# Variants of a minibinder against a STAS-like domain-containing protein

The target was a STAS-like domain-containing protein from Gammaproteobacteria.

Target sequence: MKIDVSELIGHTAVSRESGLKLKNILDDAIKNSVTVILDFGSVKIYASPFFNTSIAPYLGEMTIDELKIKMKFENLSTVGKSLLNQVIHNAIEFYAKEEKEQINLEDKVIKGVE

Starting binder sequence: MTFEEAKEVLRKLAEELKKKVSPRFAELLLRFAIGFLELMGEGSRFVLKIQLEPDLVIVYINGNPRVGMELNDDDNN

Predicted starting complex, target first:
């Protein structure tokens, strides 16, 4: 239920590799818990690739409101919040465009099948 | 600014940060910030902004926060 992020990936939350490592554990954790607590207390450095691979992909399968229920970010510094908020914003825009394009494609297929 | 100009600003920032945090963390911040410039294209123009406060640093590239760290933690003791 509670994940100590620095124990998992060290003090630097910067790389795609570290982000994917967290996501793999988080995938399993959210199946087994109503809410997963992510503790960033010992993380010193943040960069956007970490959040782009660990958190952003969930916005392709759930809403931001669902994400807020499933995950709590504890001890996330001002730096961490700034980067995470930007990554979330970008992910919401990205998936909104992808959904729109998919709906347009489905509409074309339905008309062509007739 | 150009890629080389941005790198020089970031190198100067890293030297100042070594006075407040371990050299390892200052160099890691520098490396990741430069990595962002490389990813975006060395021939590009950049708007670089440094938010430097007593307790944190955030590097913004083209209006977005890209990498940052806290400055006042137990590592200074």
């Amino acid at each position: 239920m509670k994940i100590d992020v620095s124990e998992l990936i060290g003090h630097t939350a910067v790389s795609r590799e570290s982000g994917l490592k967290l996501k793999n554990i988080l995938d399993d954790a959210i199946k087994n818990s109503v809410t997963v607590i992510l503790d960033f207390g010992s993380v010193k450095i943040y960069a956007s690739p970490f959040f782009n691979t660990s958190i952003a992909p969930y916005l392709g399968e759930m809403t931001i409101d669902e994400l807020k229920i499933k995950m709590k970010f504890e001890n996330l510094s001002t730096v961490g919040k700034s980067l995470l908020n930007q990554v979330i914003h970008n992910a919401i825009e990205f998936y909104a465009k992808e959904e729109k394009e998919q709906i347009n494609l489905e509409d074309k297929v339905i008309k062509g099948v007739e | 600014m150009t890629f080389e100009e941005a790198k020089e600003v970031l190198r100067k920032l890293a030297e100042e940060l070594k006075k407040k945090v371990s050299p390892r963390f200052a160099e890691l911040l520098l490396r990741f910030a430069i990595g962002f410039l490389e990813l975006m294209g060395e021939g590009s123009r950049f708007v670089l902004k440094i938010q430097l406060e007593p307790d944190l640093v955030i590097v913004y590239i083209n209006g977005n926060p890209r990498v940052g760290m806290e400055l006042n933690d137990d590592d200074n003791n």

All structures were generated by computer, and the effects on binding were predicted from them rather than measured.

## 1. Isoleucine 58 to valine

With binder isoleucine 58 changed to valine, the modelled complex appeared about as stable as that of the starting design. That design remained the template, meaning the best design so far, from which the next mutant was made. Ile58, in the binder's second strand, rested against target Val79. The shorter valine kept this hydrophobic contact, and binder Phe32 also came to touch target Ile45.

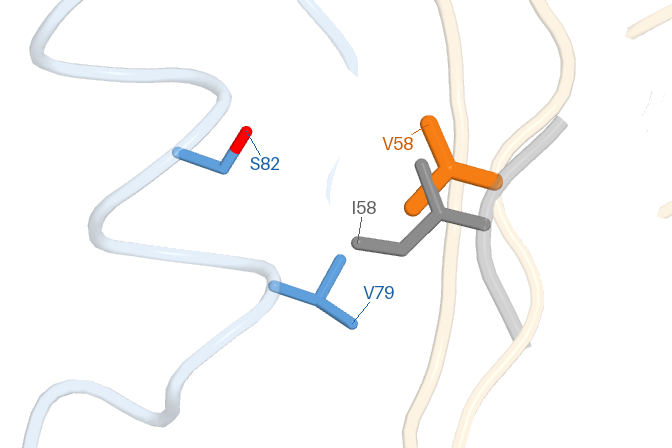
Isoleucine 58 to valine, with the old side chain in gray, the new one in orange, and target Val79 and Ser82 in blue. Each close-up shows one of several predicted models, with close polar atoms joined by dashes; some don't hold up in repeat predictions, and the text doesn't count them.

## 2. Aspartate 75 to glutamate

Given the replacement of aspartate 75 with glutamate, the complex was predicted to be about as stable as before. Asp75, in a binder loop, formed a salt bridge with target Lys44, whereas the glutamate made no lasting contact. This suggested that the bridge contributed little, as is common for ion pairs in flexible loops.

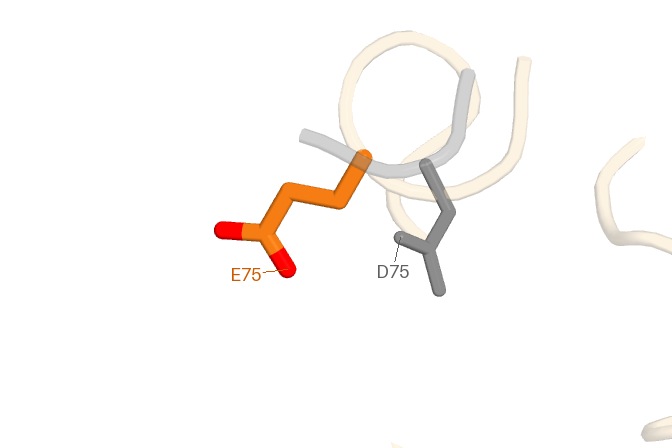
Aspartate 75 to glutamate, with the old binder superimposed on the new pose.

## 3. Glycine 68 to serine and glutamate 70 to tyrosine

The predicted effect on affinity of glycine 68 to serine together with glutamate 70 to tyrosine was strongly detrimental. In the template's third strand, Gly68 shared a backbone hydrogen bond with target Tyr46, while Glu70 lay against target Ser77 and hydrogen-bonded to it. The mutant could not be placed reliably on the target. Strand pairing may have been disturbed, but the loss could not be assigned to either replacement alone.

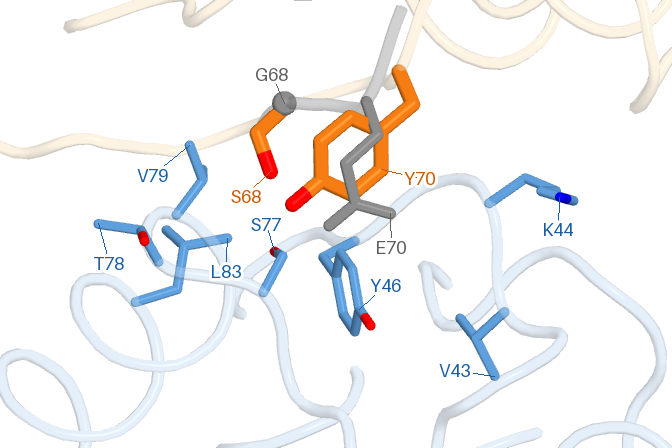
Glycine 68 to serine and glutamate 70 to tyrosine, with target residues including Lys44, Tyr46 and Ser77.

## 4. Aspartate 73 to glutamate

Changing aspartate 73 to glutamate did essentially nothing to predicted binding. Binder Asp73, another loop residue, also formed a salt bridge with target Lys44. The longer glutamate kept the charge but found no steady partner, while binder Glu70 gained a backbone hydrogen bond to the same lysine. The template was retained.

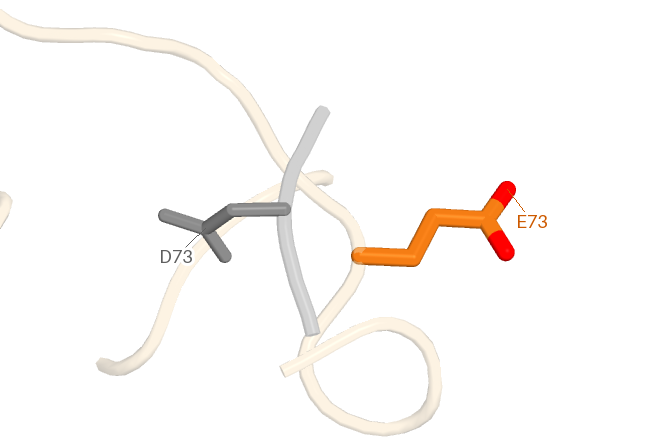
Aspartate 73 to glutamate, with the old binder overlaid on the new pose.

## 5. Isoleucine 58 to threonine

The isoleucine 58 to threonine mutant was predicted to underperform the template. Its position on the target was uncertain, so the fate of the contact with target Val79 was unknown. Threonine has nearly the shape of the tolerated valine but carries a hydroxyl in place of a methyl, which pointed to polarity as the likely cost.

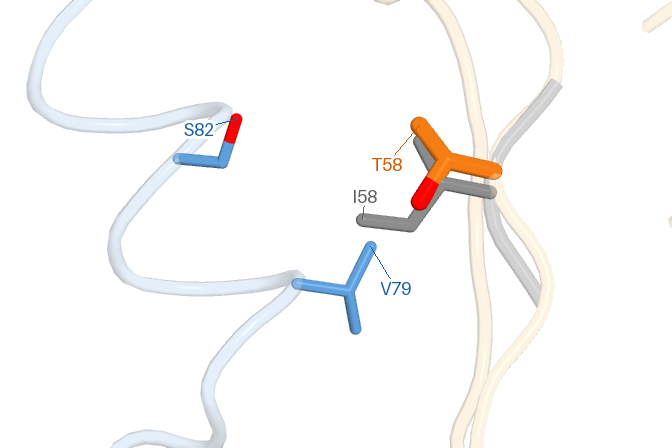
Isoleucine 58 to threonine, beside target Val79 and Ser82.

## 6. Methionine 69 to tryptophan

With methionine 69 changed to tryptophan, the modelled complex appeared far less stable than that of the template. Met69, in the binder's third strand, lay against target Ile45, and the mutant had no well-defined bound arrangement. A flexible methionine can adapt to its neighbours, whereas the rigid indole was probably too bulky here.

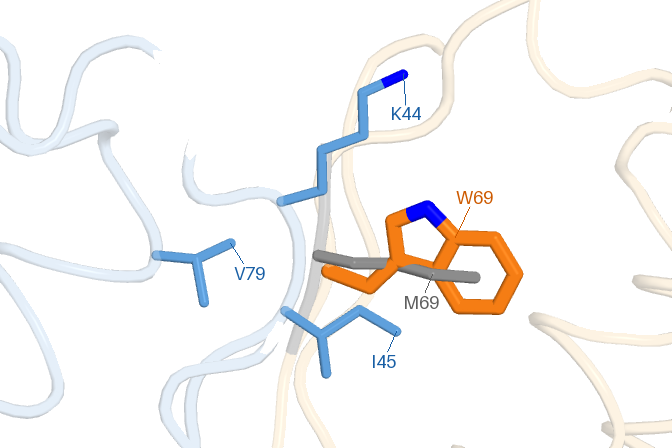
Methionine 69 to tryptophan, with target Lys44, Ile45 and Val79.

## 7. Glycine 68 to tyrosine

Once glycine 68 was changed to tyrosine, the complex was expected to be much less stable. The backbone bond to target Tyr46 held binder Gly68 close to the target, presumably leaving little space for an aromatic ring. No dependable placement of the mutant was obtained to confirm this.

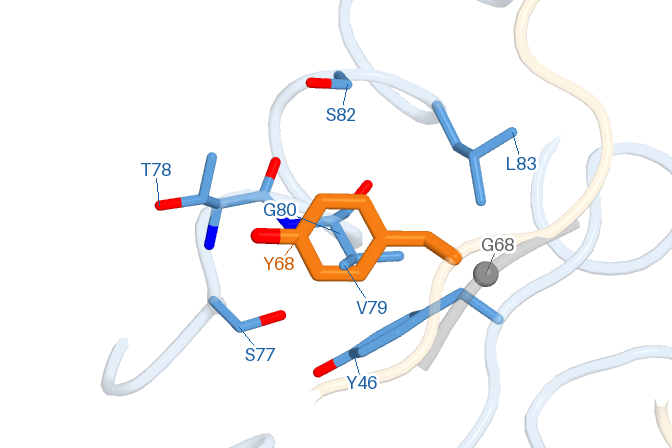
Glycine 68 to tyrosine, overlaid on the template's pose, with target residues including Tyr46, Val79 and Leu83.

## 8. Aspartate 73 to tyrosine

No appreciable effect on affinity was expected from aspartate 73 to tyrosine. The salt bridge with target Lys44 disappeared, and the ring made no persistent contact in its place. Since both glutamate and tyrosine were tolerated, neither the bridge nor the negative charge seemed necessary at this loop position.

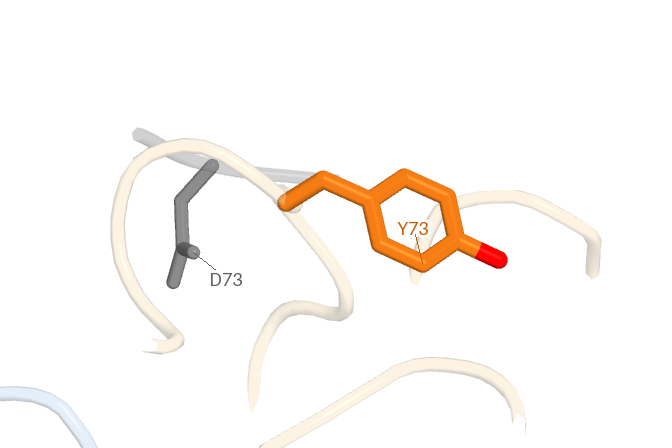
Aspartate 73 to tyrosine, with the old binder superimposed on the new pose.

## 9. Glycine 68 to lysine

Changing glycine 68 to lysine greatly reduced predicted binding relative to the template. Where the glycine had paired with the backbone of target Tyr46, the mutant gave no trustworthy interface. Lysine is flexible and charged, unlike tyrosine, so their shared outcome suggested a lack of room.

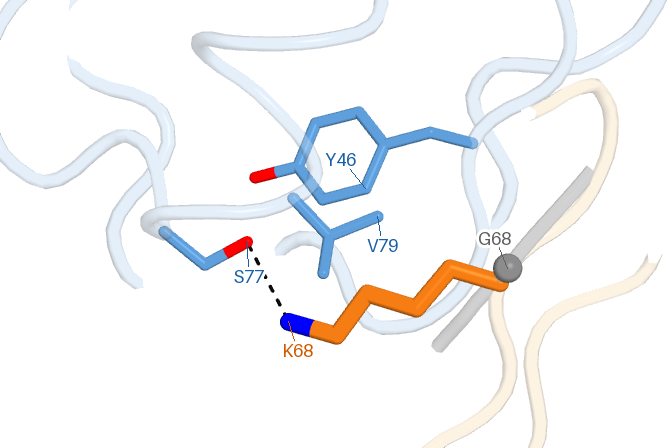
Glycine 68 to lysine, with target Tyr46, Ser77 and Val79.

## 10. Leucine 56 to threonine

The leucine 56 to threonine mutant roughly matched the template in predicted binding and was not carried forward. Leu56, in the binder's second strand, touched target Thr78 and Val79, and threonine kept only the latter. Elsewhere, binder Phe32 reached target Ile45, and binder Glu70 gained a backbone hydrogen bond to target Lys44. Position 56 seemed more tolerant of polarity than position 58.

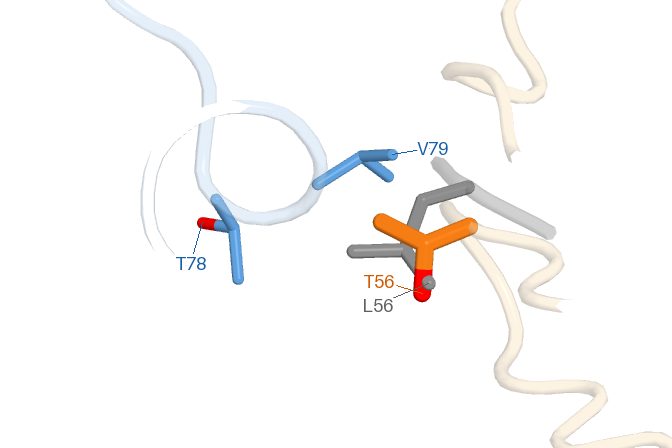
Leucine 56 to threonine, beside target Thr78 and Val79.

## 11. Valine 67 to tryptophan

With valine 67 changed to tryptophan, the computed complex appeared far less stable than that of the template. Binder Val67 sat against target Ala47, between binder Arg66 and Gly68, whose backbones bonded to the target. The mutant's binding mode was unresolved, but a large ring here could plausibly have strained that pairing.

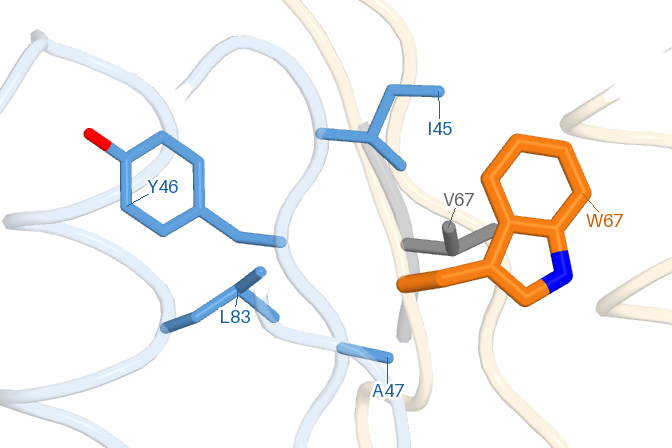
Valine 67 to tryptophan, with target Ile45, Tyr46, Ala47 and Leu83.

## 12. Asparagine 64 to glutamine

Once asparagine 64 was changed to glutamine, the complex was predicted to be more stable. Asn64, in the binder's third strand, only grazed target Gln86. Glutamine settled against that residue and hydrogen-bonded to target Asn90, probably because its extra methylene carried the amide within reach of the target helix. A hydrogen bond also formed between the backbones of binder Glu70 and target Lys44. This mutant became the template.

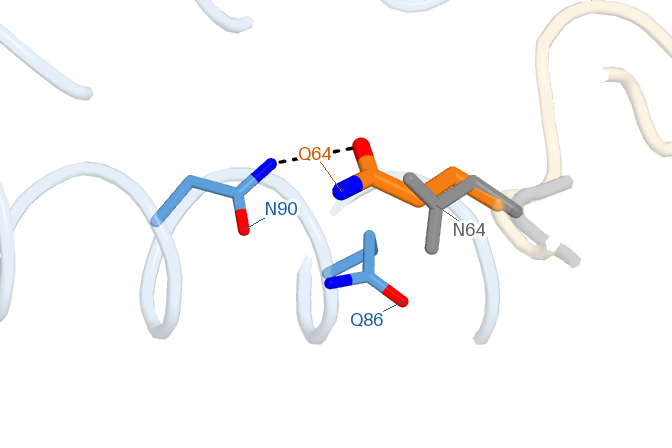
Asparagine 64 to glutamine, with target Gln86 and Asn90.

## 13. Glycine 68 to tryptophan

The computed effect on affinity of glycine 68 to tryptophan was strongly detrimental. The template's backbone bond to target Tyr46 gave way to an interface too uncertain to interpret. As with tyrosine and lysine, crowding beside the paired strands was the likeliest cause.

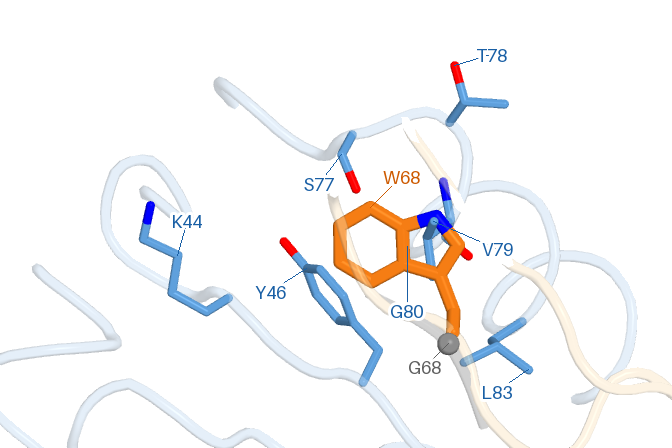
Glycine 68 to tryptophan, overlaid on the template's pose, with target residues including Tyr46, Ser77 and Val79.

## 14. Phenylalanine 32 to serine

Changing phenylalanine 32 to serine improved predicted binding, and the replacement was carried forward. Phe32, in the binder's second helix, pressed against target Val14, which serine scarcely reached. However, binder Leu28 now met Val14, and binder Pro65 and Arg66 gained backbone hydrogen bonds to target Ser48. Removing the ring may have let the surrounding interface sit more closely.

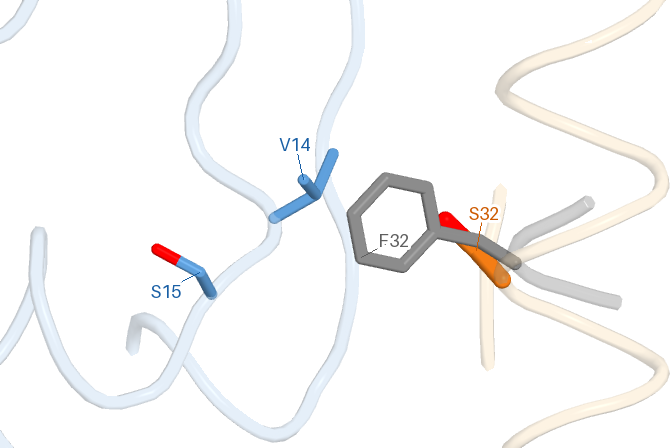
Phenylalanine 32 to serine, beside target Val14 and Ser15.

## 15. Phenylalanine 36 to valine

The phenylalanine 36 to valine mutant was predicted to outperform the template and took its place. Phe36, also in the binder's second helix, covered target Ser48 and Pro49, whereas valine touched only Pro49. Binder Ser32 now rested on target Val14, and binder Leu39 on target Arg16 and Pro49. In exchange, binder Leu28 lost target Thr12 and Val14, and binder Val67 lost a contact with target Ile45. The smaller side chain apparently allowed the helix to reseat.

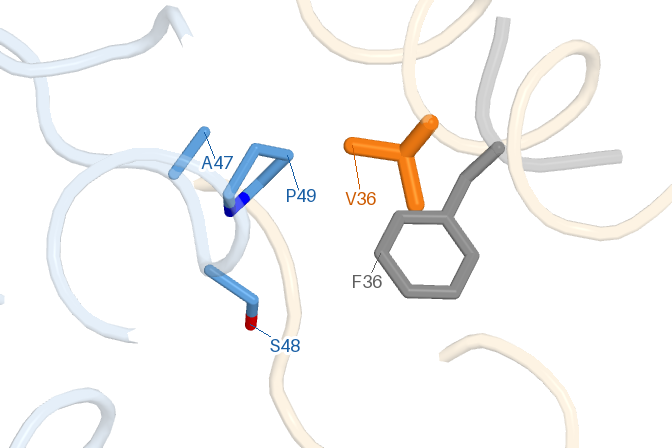
Phenylalanine 36 to valine, with target Ala47, Ser48 and Pro49.

## 16. Valine 67 to tryptophan in the later template

With valine 67 changed to tryptophan in this background, the modelled complex again appeared far less stable. This time the indole could be located, against target Ile45 as well as the valine's partner, Ala47. The added contact did not explain the loss, although strain from the bulky ring remained plausible.

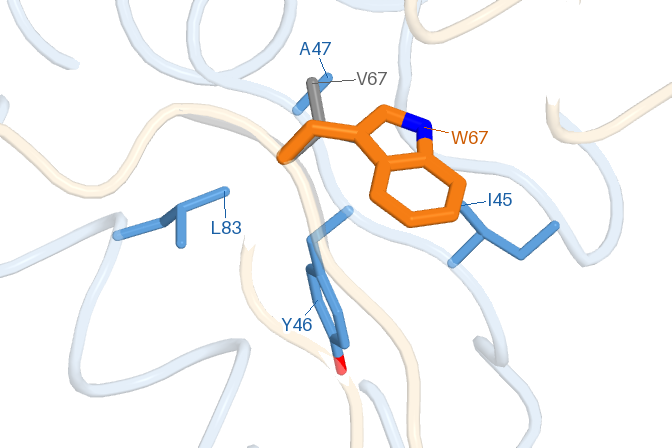
Valine 67 to tryptophan, beside target Ile45, Tyr46, Ala47 and Leu83.

## 17. Asparagine 76 to glycine

Given the change of asparagine 76 to glycine, the complex was expected to be about as stable as before. Neither residue at this binder loop position engaged the target consistently, which fitted the neutral outcome. The template was unchanged.

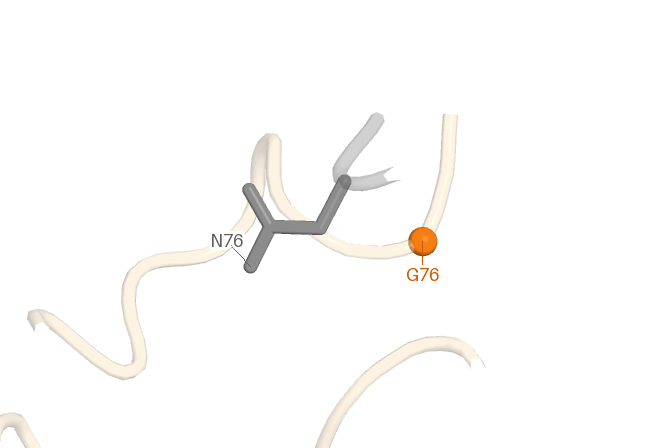
Asparagine 76 to glycine, with the old binder overlaid on the new pose.

## 18. Leucine 29 to phenylalanine and leucine 56 to tyrosine

The predicted effect on affinity of leucine 29 to phenylalanine together with leucine 56 to tyrosine was beneficial, and both were kept. In the binder's second helix, Leu29 only brushed target Ile45, whereas phenylalanine packed against it. Binder Tyr56 preserved the contacts with target Thr78 and Val79. Binder Leu28 lost target Ile45, and binder Glu70 came to lie against target Lys44 while losing a hydrogen bond to the backbone of target Val79. The rings may have covered these largely nonpolar surfaces better, but neither replacement was tested alone.

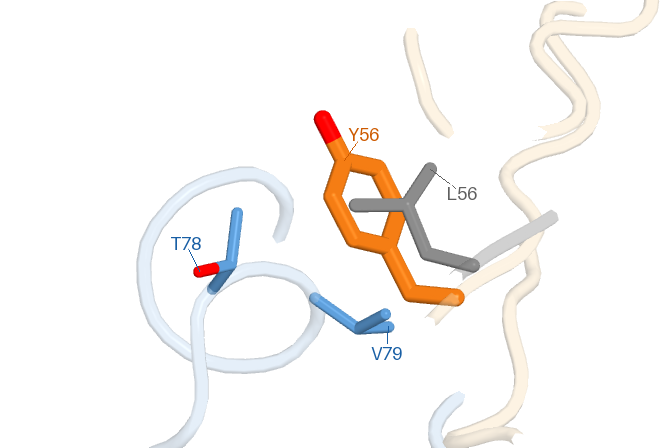
Leucine 56 to tyrosine, beside target Thr78 and Val79.

## The best design and what the predictions favored

Mutant 18 was the best design overall, with a confidently modelled interface and far better predicted binding than the start. It carried Phe29, Ser32, Val36, Tyr56 and Gln64.

Final binder sequence: MTFEEAKEVLRKLAEELKKKVSPRFAELFLRSAIGVLELMGEGSRFVLKIQLEPDYVIVYINGQPRVGMELNDDDNN

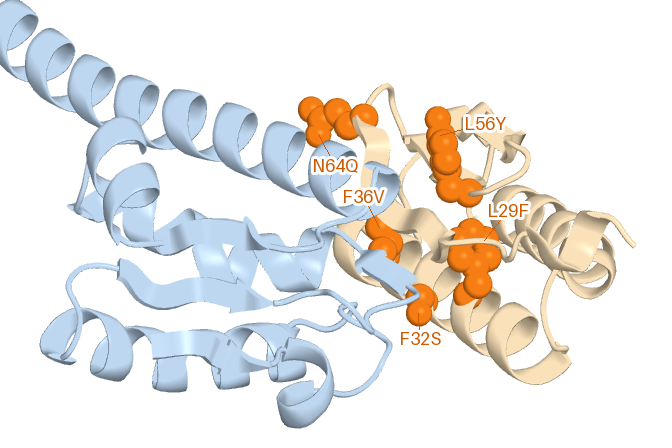
The final complex, with the target in pale blue, the binder in pale orange, and side chains that differ from the start as orange spheres.

The predictions favored a binder strand paired with the target's backbone, joining binder Arg66, Gly68 and Glu70 to target Ser48, Tyr46 and Lys44, respectively. Along this strand they favored glycine at 68, moderately sized hydrophobic residues at 67 and 69 against target Ala47 and Ile45, and an amide at 64 long enough to reach target Asn90.

Beside the strand, target Val79 was best met by a nonpolar residue at binder position 58. On the binder helix, serine at 32 and valine at 36 were preferred to phenylalanine opposite target Val14 and Pro49. Aromatic residues at 29 and 56 were favored as a pair, whereas replacements at loop positions 73, 75 and 76 mattered little. The predictions argued against threonine at 58 and, most strongly, against large side chains at 68 or tryptophan at 67 or 69.